The site on this HNH endonuclease is mostly loop, with acidic and basic side chains lying close to nonpolar ones. A binder has to cover the greasy surfaces while accommodating polar groups that would otherwise be satisfied by water. The binder here is a nanobody, numbered sequentially along its chain rather than by an antibody scheme. All structures and binding effects are computed, and none is measured.

The target sequence, possibly a single domain, is: MPPDVKFCYTCDSDEPHRPLTGKEKAWLKNRTGRRNVDEFLMCKAPSCRNVRTGFNKRPFDPVIRVPLPD

The starting nanobody is: QVQLVESGGGLVQPGRSLRLSCAASGYTISDNYNAWYRQAPGKQRELVASISSDGSTEYADSVKGRFTISRDNGKNTVYLQMNSLKPEDTAVYYCNVNVLQYWGQGTQVTVSS

Predicted complex (target, then binder):
Amino acid sequence: MPPDVKFCYTCDSDEPHRPLTGKEKAWLKNRTGRRNVDEFLMCKAPSCRNVRTGFNKRPFDPVIRVPLPD
Amino acid sequence: QVQLVESGGGLVQPGRSLRLSCAASGYTISDNYNAWYRQAPGKQRELVASISSDGSTEYADSVKGRFTISRDNGKNTVYLQMNSLKPEDTAVYYCNVNVLQYWGQGTQVTVSS
């Protein structure tokens, strides 16, 4: 199983995840006030876009979903 | 270009220690996410240890109390100290930085009598 498949808290299932793009990182920095967001992966399940880290299934309460880039 | 070079693997007896190193170039280790993964033959690559941008560390249950991730910002290097090694720790160990984005070539650790 590829290392990008991880449990998604909001899907309640194992899902592929990916690193954030530069624009997505900029958005998340602004949303959270963090200076570094390189530790976050985004769920690739359709319409999900929830974020986690390697070990932390739920880093935000309430959960944060990264907006679509349009 | 980001390059990650792992070293420190080898063949050791159970109960012994090894220290893995991951030297980075083209990428700054400090203030970033760094991790060690491992992959045993026929198994999935698994997350072993991570150190977050703020220095917080986390470990897989199977290695807690035995393994320690650390970094030396002056050498731009991430370490994995592996104590009390067991045969089930046998794997190729991979350095990962910037969560899943950059990987080293891997270093073999074999724990066997």

Each trial mutates the incumbent, meaning the best design so far. Mutated residues always belong to the binder, and target residues are marked as such.

## Trial 1: Y33L and L100F

Tyr33 in CDR1 rests against target Glu39, and Leu100 in CDR3 against target Pro3, Asp4 and Leu41. The double mutant is predicted to be strongly affinity-reducing. It has no reliable placement on the target, so neither mutation can be singled out.

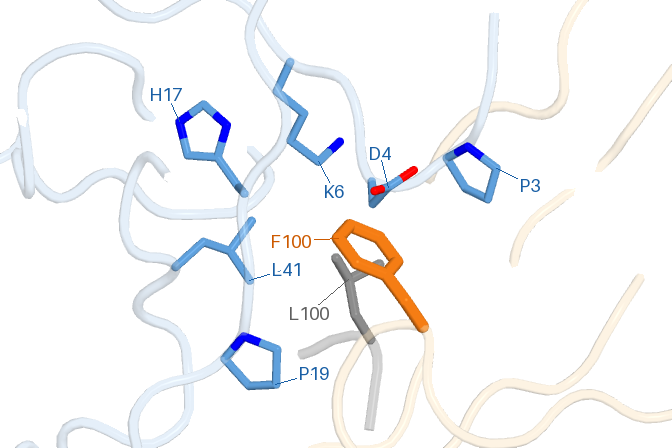
L100F beside target Pro3, Asp4 and Leu41, with the old side chain gray, the new one orange and target residues blue. Here and below, any dashes link polar atoms that lie close in one sampled model; the text goes by what most predictions agree on, which may be fewer bonds.

## Trial 2: S50D

Ser50 in CDR2 touches target Phe55. Judged against the incumbent, the variant's modelled hold is firmer, and S50D is carried forward. Asp50 still touches Phe55, while binder Val99 gains a backbone-to-backbone hydrogen bond with target Asp38. The binder may settle differently, but the local contact does not explain the preference for aspartate.

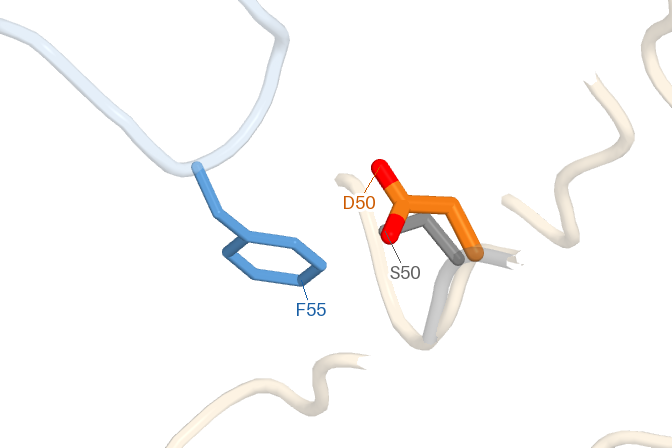
S50D beside target Phe55.

## Trial 3: N32H and Q101E

Asn32 in CDR1 hydrogen-bonds to target Asn36, and Gln101 in CDR3 lies against target Pro19. With both mutations, predicted association is favored over the incumbent, and both are kept.

His32 contacts and hydrogen-bonds to target Asp38. Glu101 stays against Pro19 and adds a salt bridge to target Lys25, which loses its hydrogen bond to binder Asn98. Binder Ser53 gains a bond to the backbone of target Asn36. Either new polar pairing could account for the gain.

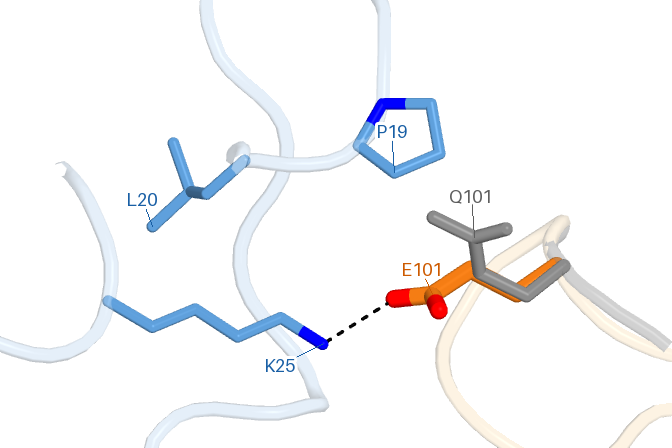
Q101E beside target Pro19, Leu20 and Lys25.

## Trial 4: Y59V and N98R

Tyr59 in CDR2 grazes target Phe55, and Asn98 in CDR3 contacts target Asp38. The computed verdict is neutral, so the incumbent stays. Val59 is similarly peripheral. Arg98 contacts Asp38 but brings positive charge near target Lys25, so attraction and repulsion may cancel.

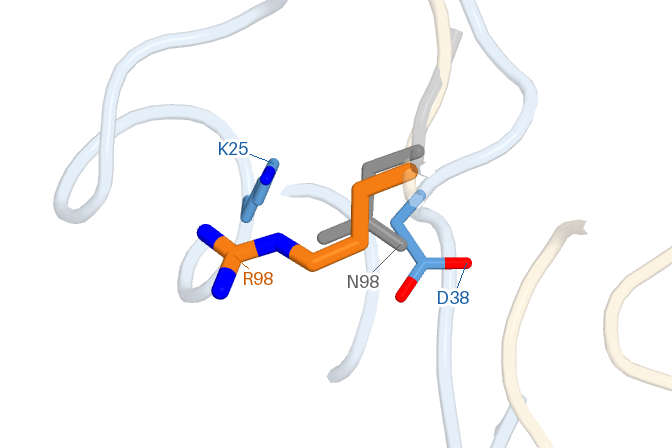
N98R beside target Lys25 and Asp38.

## Trial 5: D31Q and D50Y

Asp31 in CDR1 forms a salt bridge with target Arg35 and bonds through its backbone to target Asn36, while Asp50 meets target Phe55. The prediction flags this pair as probably far looser. No dependable complex emerges. Lost charge pairing at 31 and extra bulk at 50 are both plausible causes.

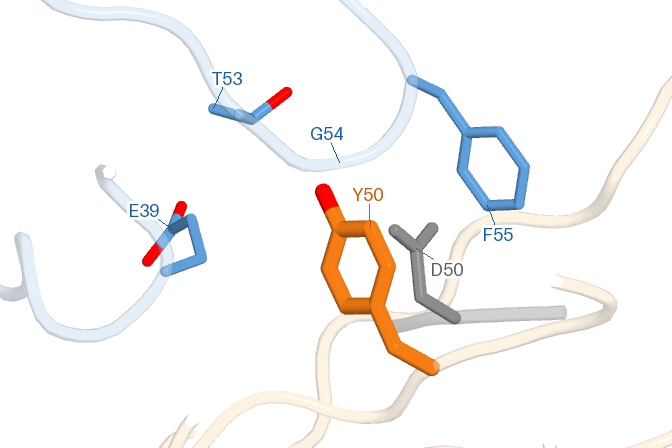
D50Y beside target Glu39, Thr53, Gly54 and Phe55.

## Trial 6: Y33F and S52R

Tyr33 now lies against target Asp38 and Glu39, and Ser52 in CDR2 just reaches Glu39. The mutant's predicted class is strongly affinity-reducing. Phe33 keeps both contacts and Arg52 leans on Glu39, but binder Ser53 loses its hydrogen bonds to target Asn36 and Glu39. That disruption may outweigh any benefit from a positive charge near the acids.

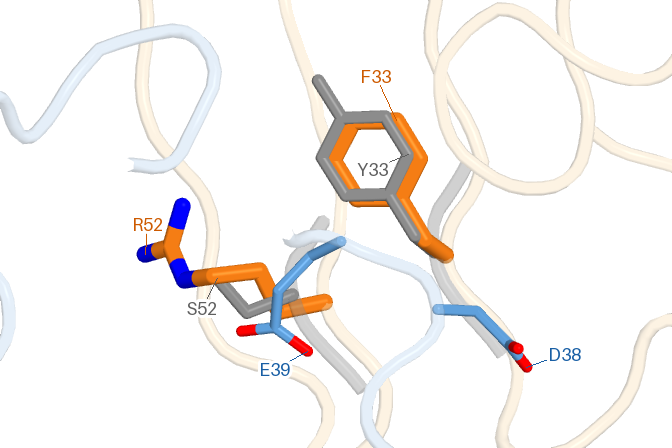
Y33F and S52R beside target Asp38 and Glu39.

## Trial 7: D31T and N98I

Asp31 engages target Arg35 and Asn36, and Asn98 touches target Asp38. The variant's modelled hold is much looser than the incumbent's. Thr31 keeps the backbone bond and Ile98 keeps the Asp38 contact. However, the Arg35 salt bridge disappears along with the hydrogen bonds of binder Ser53, and these losses probably contribute.

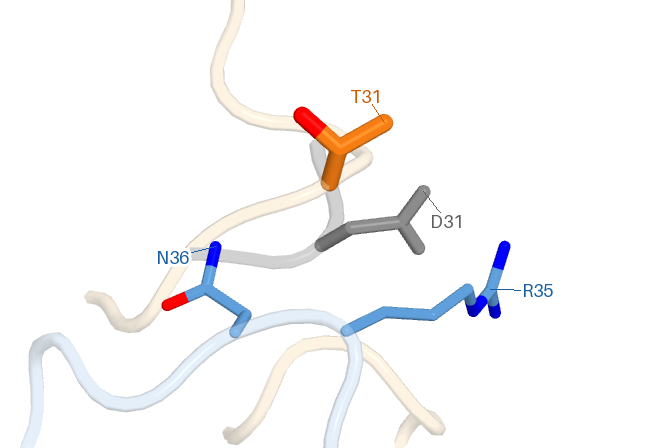
D31T beside target Arg35 and Asn36.

## Trial 8: Y33K

Tyr33 sits against the target's acidic pair, Asp38 and Glu39. With lysine here, predicted association is heavily disfavored. The binder cannot be placed with confidence, which suggests that a complementary charge on a flexible chain is no substitute for tyrosine's flat, polar-tipped ring.

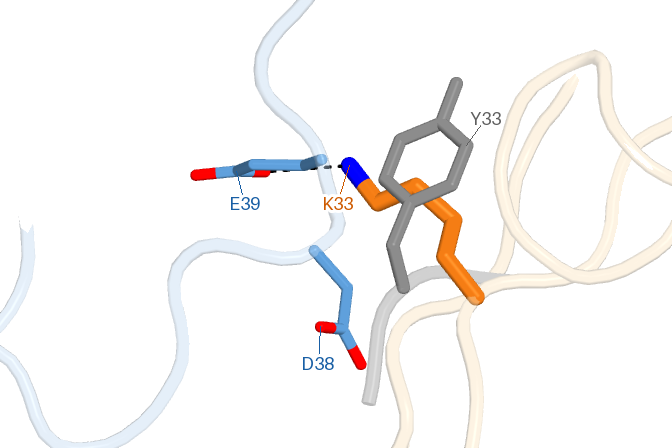
Y33K beside target Asp38 and Glu39.

## Trial 9: S53A and E101R

Ser53 in CDR2 hydrogen-bonds to target Glu39 and the backbone of target Asn36. Glu101 touches target Pro19 and pairs with target Lys25. The computed verdict is a loss.

Ala53 touches Asn36 but makes no hydrogen bonds, and Arg101 puts like charge near Lys25. New bonds from binder His32 to target Asn36 and from binder Asn98 to target Lys25 apparently fail to compensate.

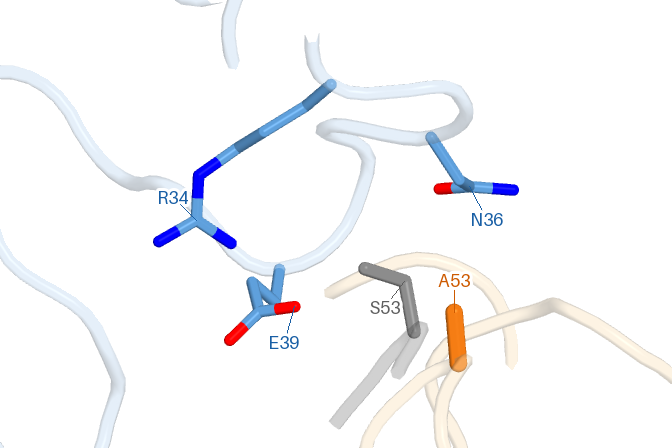
S53A beside target Arg34, Asn36 and Glu39.

## Trial 10: Y33F

This mutation removes only the hydroxyl from Tyr33, which contacts target Asp38 and Glu39. The prediction flags it as probably far looser than the incumbent, with no trustworthy binding geometry. The hydroxyl therefore seems important, although the incumbent shows no hydrogen bond from it to the target that would explain why.

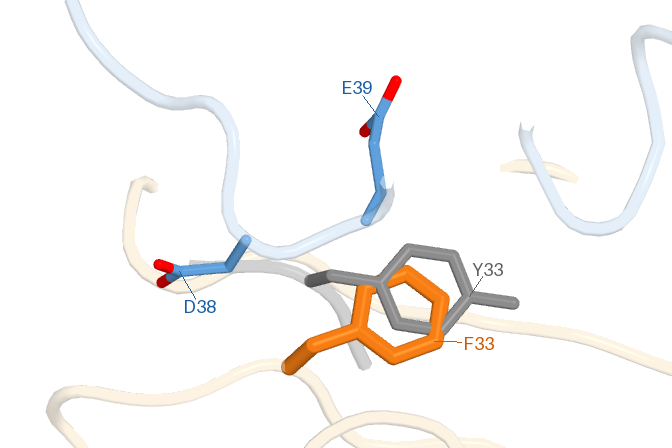
Y33F beside target Asp38 and Glu39.

## Trial 11: Y33I

A branched aliphatic chain replaces the ring lying against target Asp38 and Glu39. The mutant is computed to be strongly affinity-reducing, and its position on the target is uncertain. Isoleucine offers neither the ring nor the hydroxyl, and the site may need both.

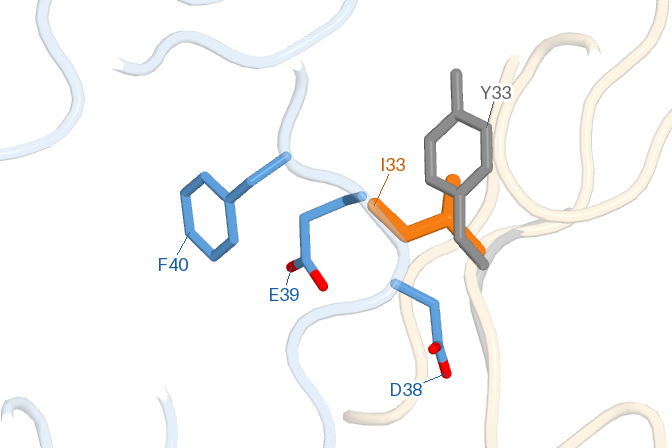
Y33I, laid onto the earlier design's pose, beside target Asp38, Glu39 and Phe40.

## Trial 12: S52L and V99I

Ser52 only brushes target Glu39. Val99 in CDR3 contacts target Glu39, Phe40 and Leu41 and shares a backbone hydrogen bond with target Asp38. The variant's predicted hold is firmer, and it becomes the incumbent.

Leu52 now rests against Glu39, and Ile99 preserves all of valine's interactions. The larger nonpolar side chains probably fill the interface better, though their contributions cannot be separated.

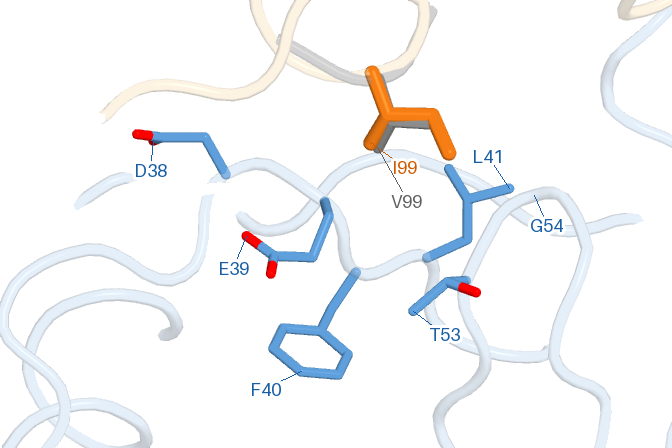
V99I beside target Asp38, Glu39, Phe40 and Leu41.

## Trial 13: Y33L and L100D

Tyr33 contacts target Asp38 and Glu39, and Leu100 contacts target Asp4 and Leu41. For this pair, computed association is strongly disfavored, and no convincing complex forms. Losing tyrosine may be enough, but a carboxylate near Asp4 and nonpolar Leu41 could add to the cost.

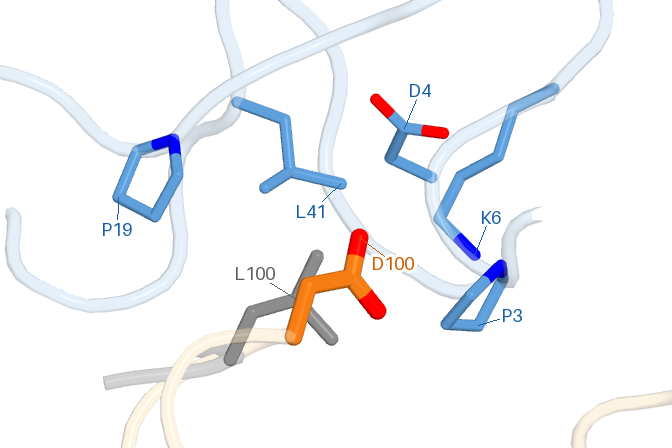
L100D beside target Pro3, Asp4 and Leu41.

## Trial 14: D50L and N98H

Asp50 adjoins target Phe55, and Asn98 adjoins target Asp38. The predicted verdict is a large loss. Leucine might seem a natural partner for phenylalanine, but the variant has no reliable bound arrangement, so contacts cannot explain the result or assign it to either mutation.

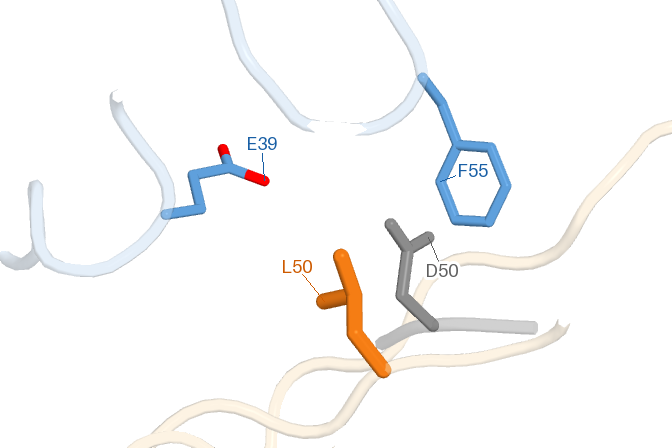
D50L beside target Glu39 and Phe55.

## Trial 15: H32W

His32 hydrogen-bonds to target Asp38. The prediction flags the tryptophan variant as probably looser. Trp32 loses that bond and only skims target Asn36, suggesting that the larger ring cannot present a donor where histidine does.

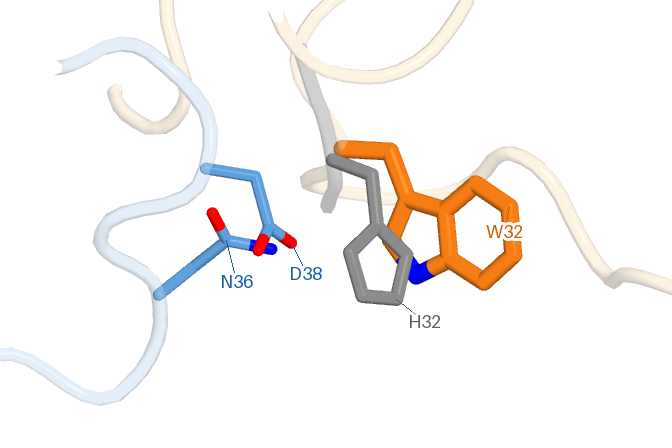
H32W beside target Asn36 and Asp38.

## Trial 16: S53D

Ser53 links target Asn36 and Glu39 through hydrogen bonds. The mutant's computed class is affinity-reducing. Asp53 touches Asn36 without those bonds, and binder Leu52 loses contact with Glu39. A likely reason is that a carboxylate cannot replace a hydroxyl as a donor and is unwelcome beside glutamate.

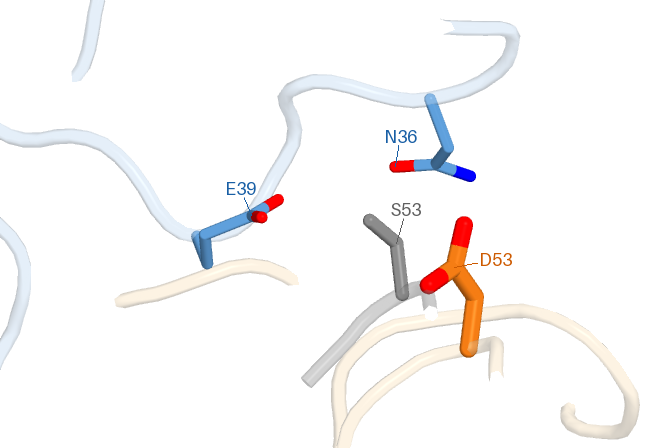
S53D beside target Asn36 and Glu39.

## Trial 17: D50S and I99V

Both mutations restore starting residues. Asp50 contacts target Phe55, and Ile99 runs along target Asp38 through Leu41. The modelled hold is looser than the incumbent's. Ser50 scarcely reaches Phe55, and Val99 keeps its backbone bond but loses target Phe40. Thinner contact at either position could be responsible.

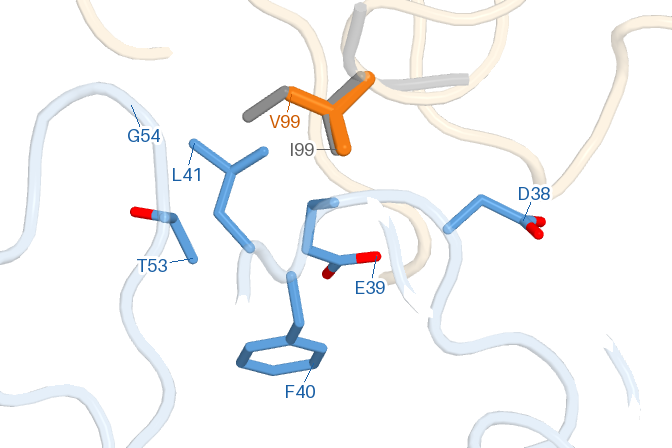
I99V beside target Asp38, Glu39, Phe40 and Leu41.

## Trial 18: S53H

Ser53 bonds to target Glu39 and the backbone of target Asn36. With histidine, predicted association is disfavored relative to the incumbent. His53 hydrogen-bonds to target Arg34 and Glu39, but the bonds involving backbone atoms are gone. Serine's compact geometry seems to matter more than gaining a new partner.

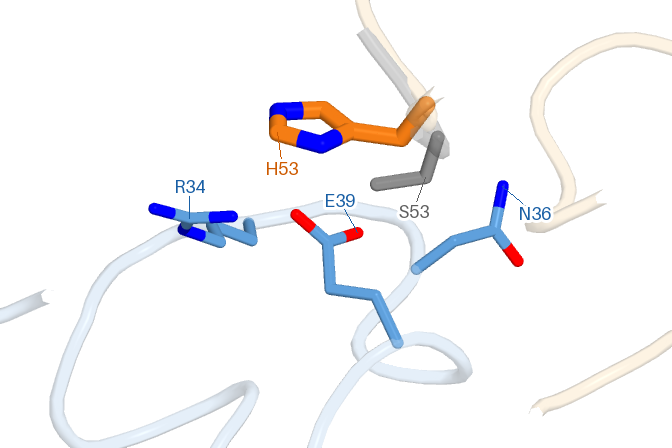
S53H beside target Arg34, Asn36 and Glu39.

## Trial 19: D31N and N98D

Asp31 pairs with target Arg35 and bonds to target Asn36, while Asn98 touches target Asp38. The computed verdict is a loss.

Asn31 keeps the backbone bond but trades its salt bridge for a hydrogen bond. Asp98 takes over target Lys25 from binder Glu101 while sitting near the like-charged Asp38, and binder Ile99 loses target Phe40. Poorer charge pairing may outweigh new contacts from binder Tyr27 and His32.

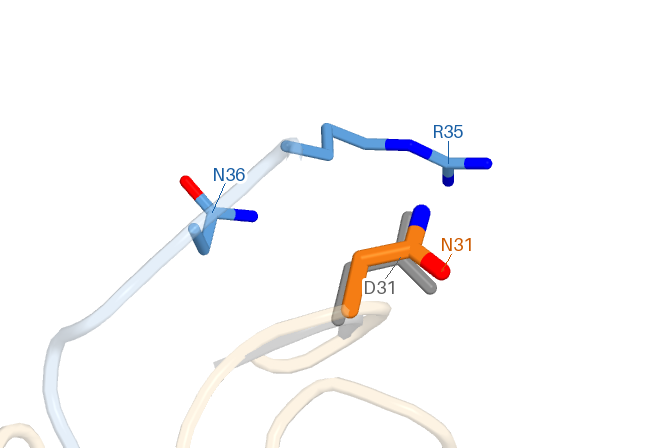
D31N beside target Arg35 and Asn36.

## The resulting design

The best design comes from trial 12 and carries N32H, S50D, S52L, V99I and Q101E. It is predicted to bind far better than the starting nanobody, with a confidently modelled interface.

Its sequence is: QVQLVESGGGLVQPGRSLRLSCAASGYTISDHYNAWYRQAPGKQRELVADILSDGSTEYADSVKGRFTISRDNGKNTVYLQMNSLKPEDTAVYYCNVNILEYWGQGTQVTVSS

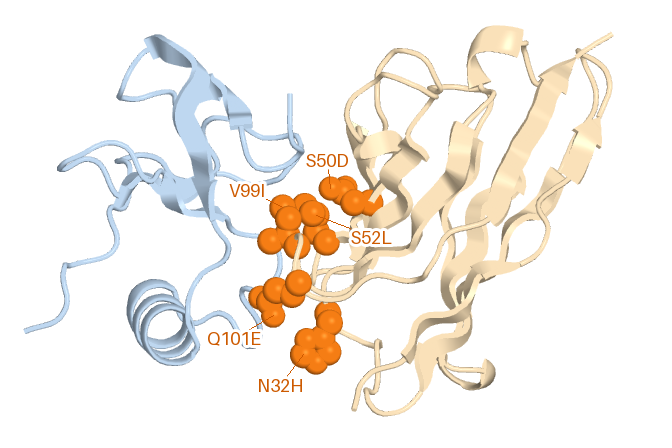
The final complex, with the target pale blue, the binder pale orange and side chains that differ from the start as orange spheres.

## What this target wants

The predictions favor a close polar fit to the target loop from Arg35 to Glu39. Single mutations support tyrosine at binder position 33, a small hydroxyl at 53, and histidine over tryptophan at 32. Paired mutations suggest acids at 31 and 101, facing target Arg35 and Lys25.

Around these, the favored binder has aliphatic side chains: Leu52 against target Glu39, Ile99 along target Glu39 to Leu41, and Leu100 against target Asp4 and Leu41. Target Phe55 is covered by binder Leu47, Asp50, Glu58 and Ala60, with aspartate preferred to serine at 50 for unclear reasons.

The predictions argue against replacing binder Tyr33, even with phenylalanine, or disturbing the hydrogen bonds of binder Ser53. With less certainty, since the evidence comes from paired mutations, they also discourage large hydrophobic residues at 50, positive charge at 101 and loss of the acid at 31.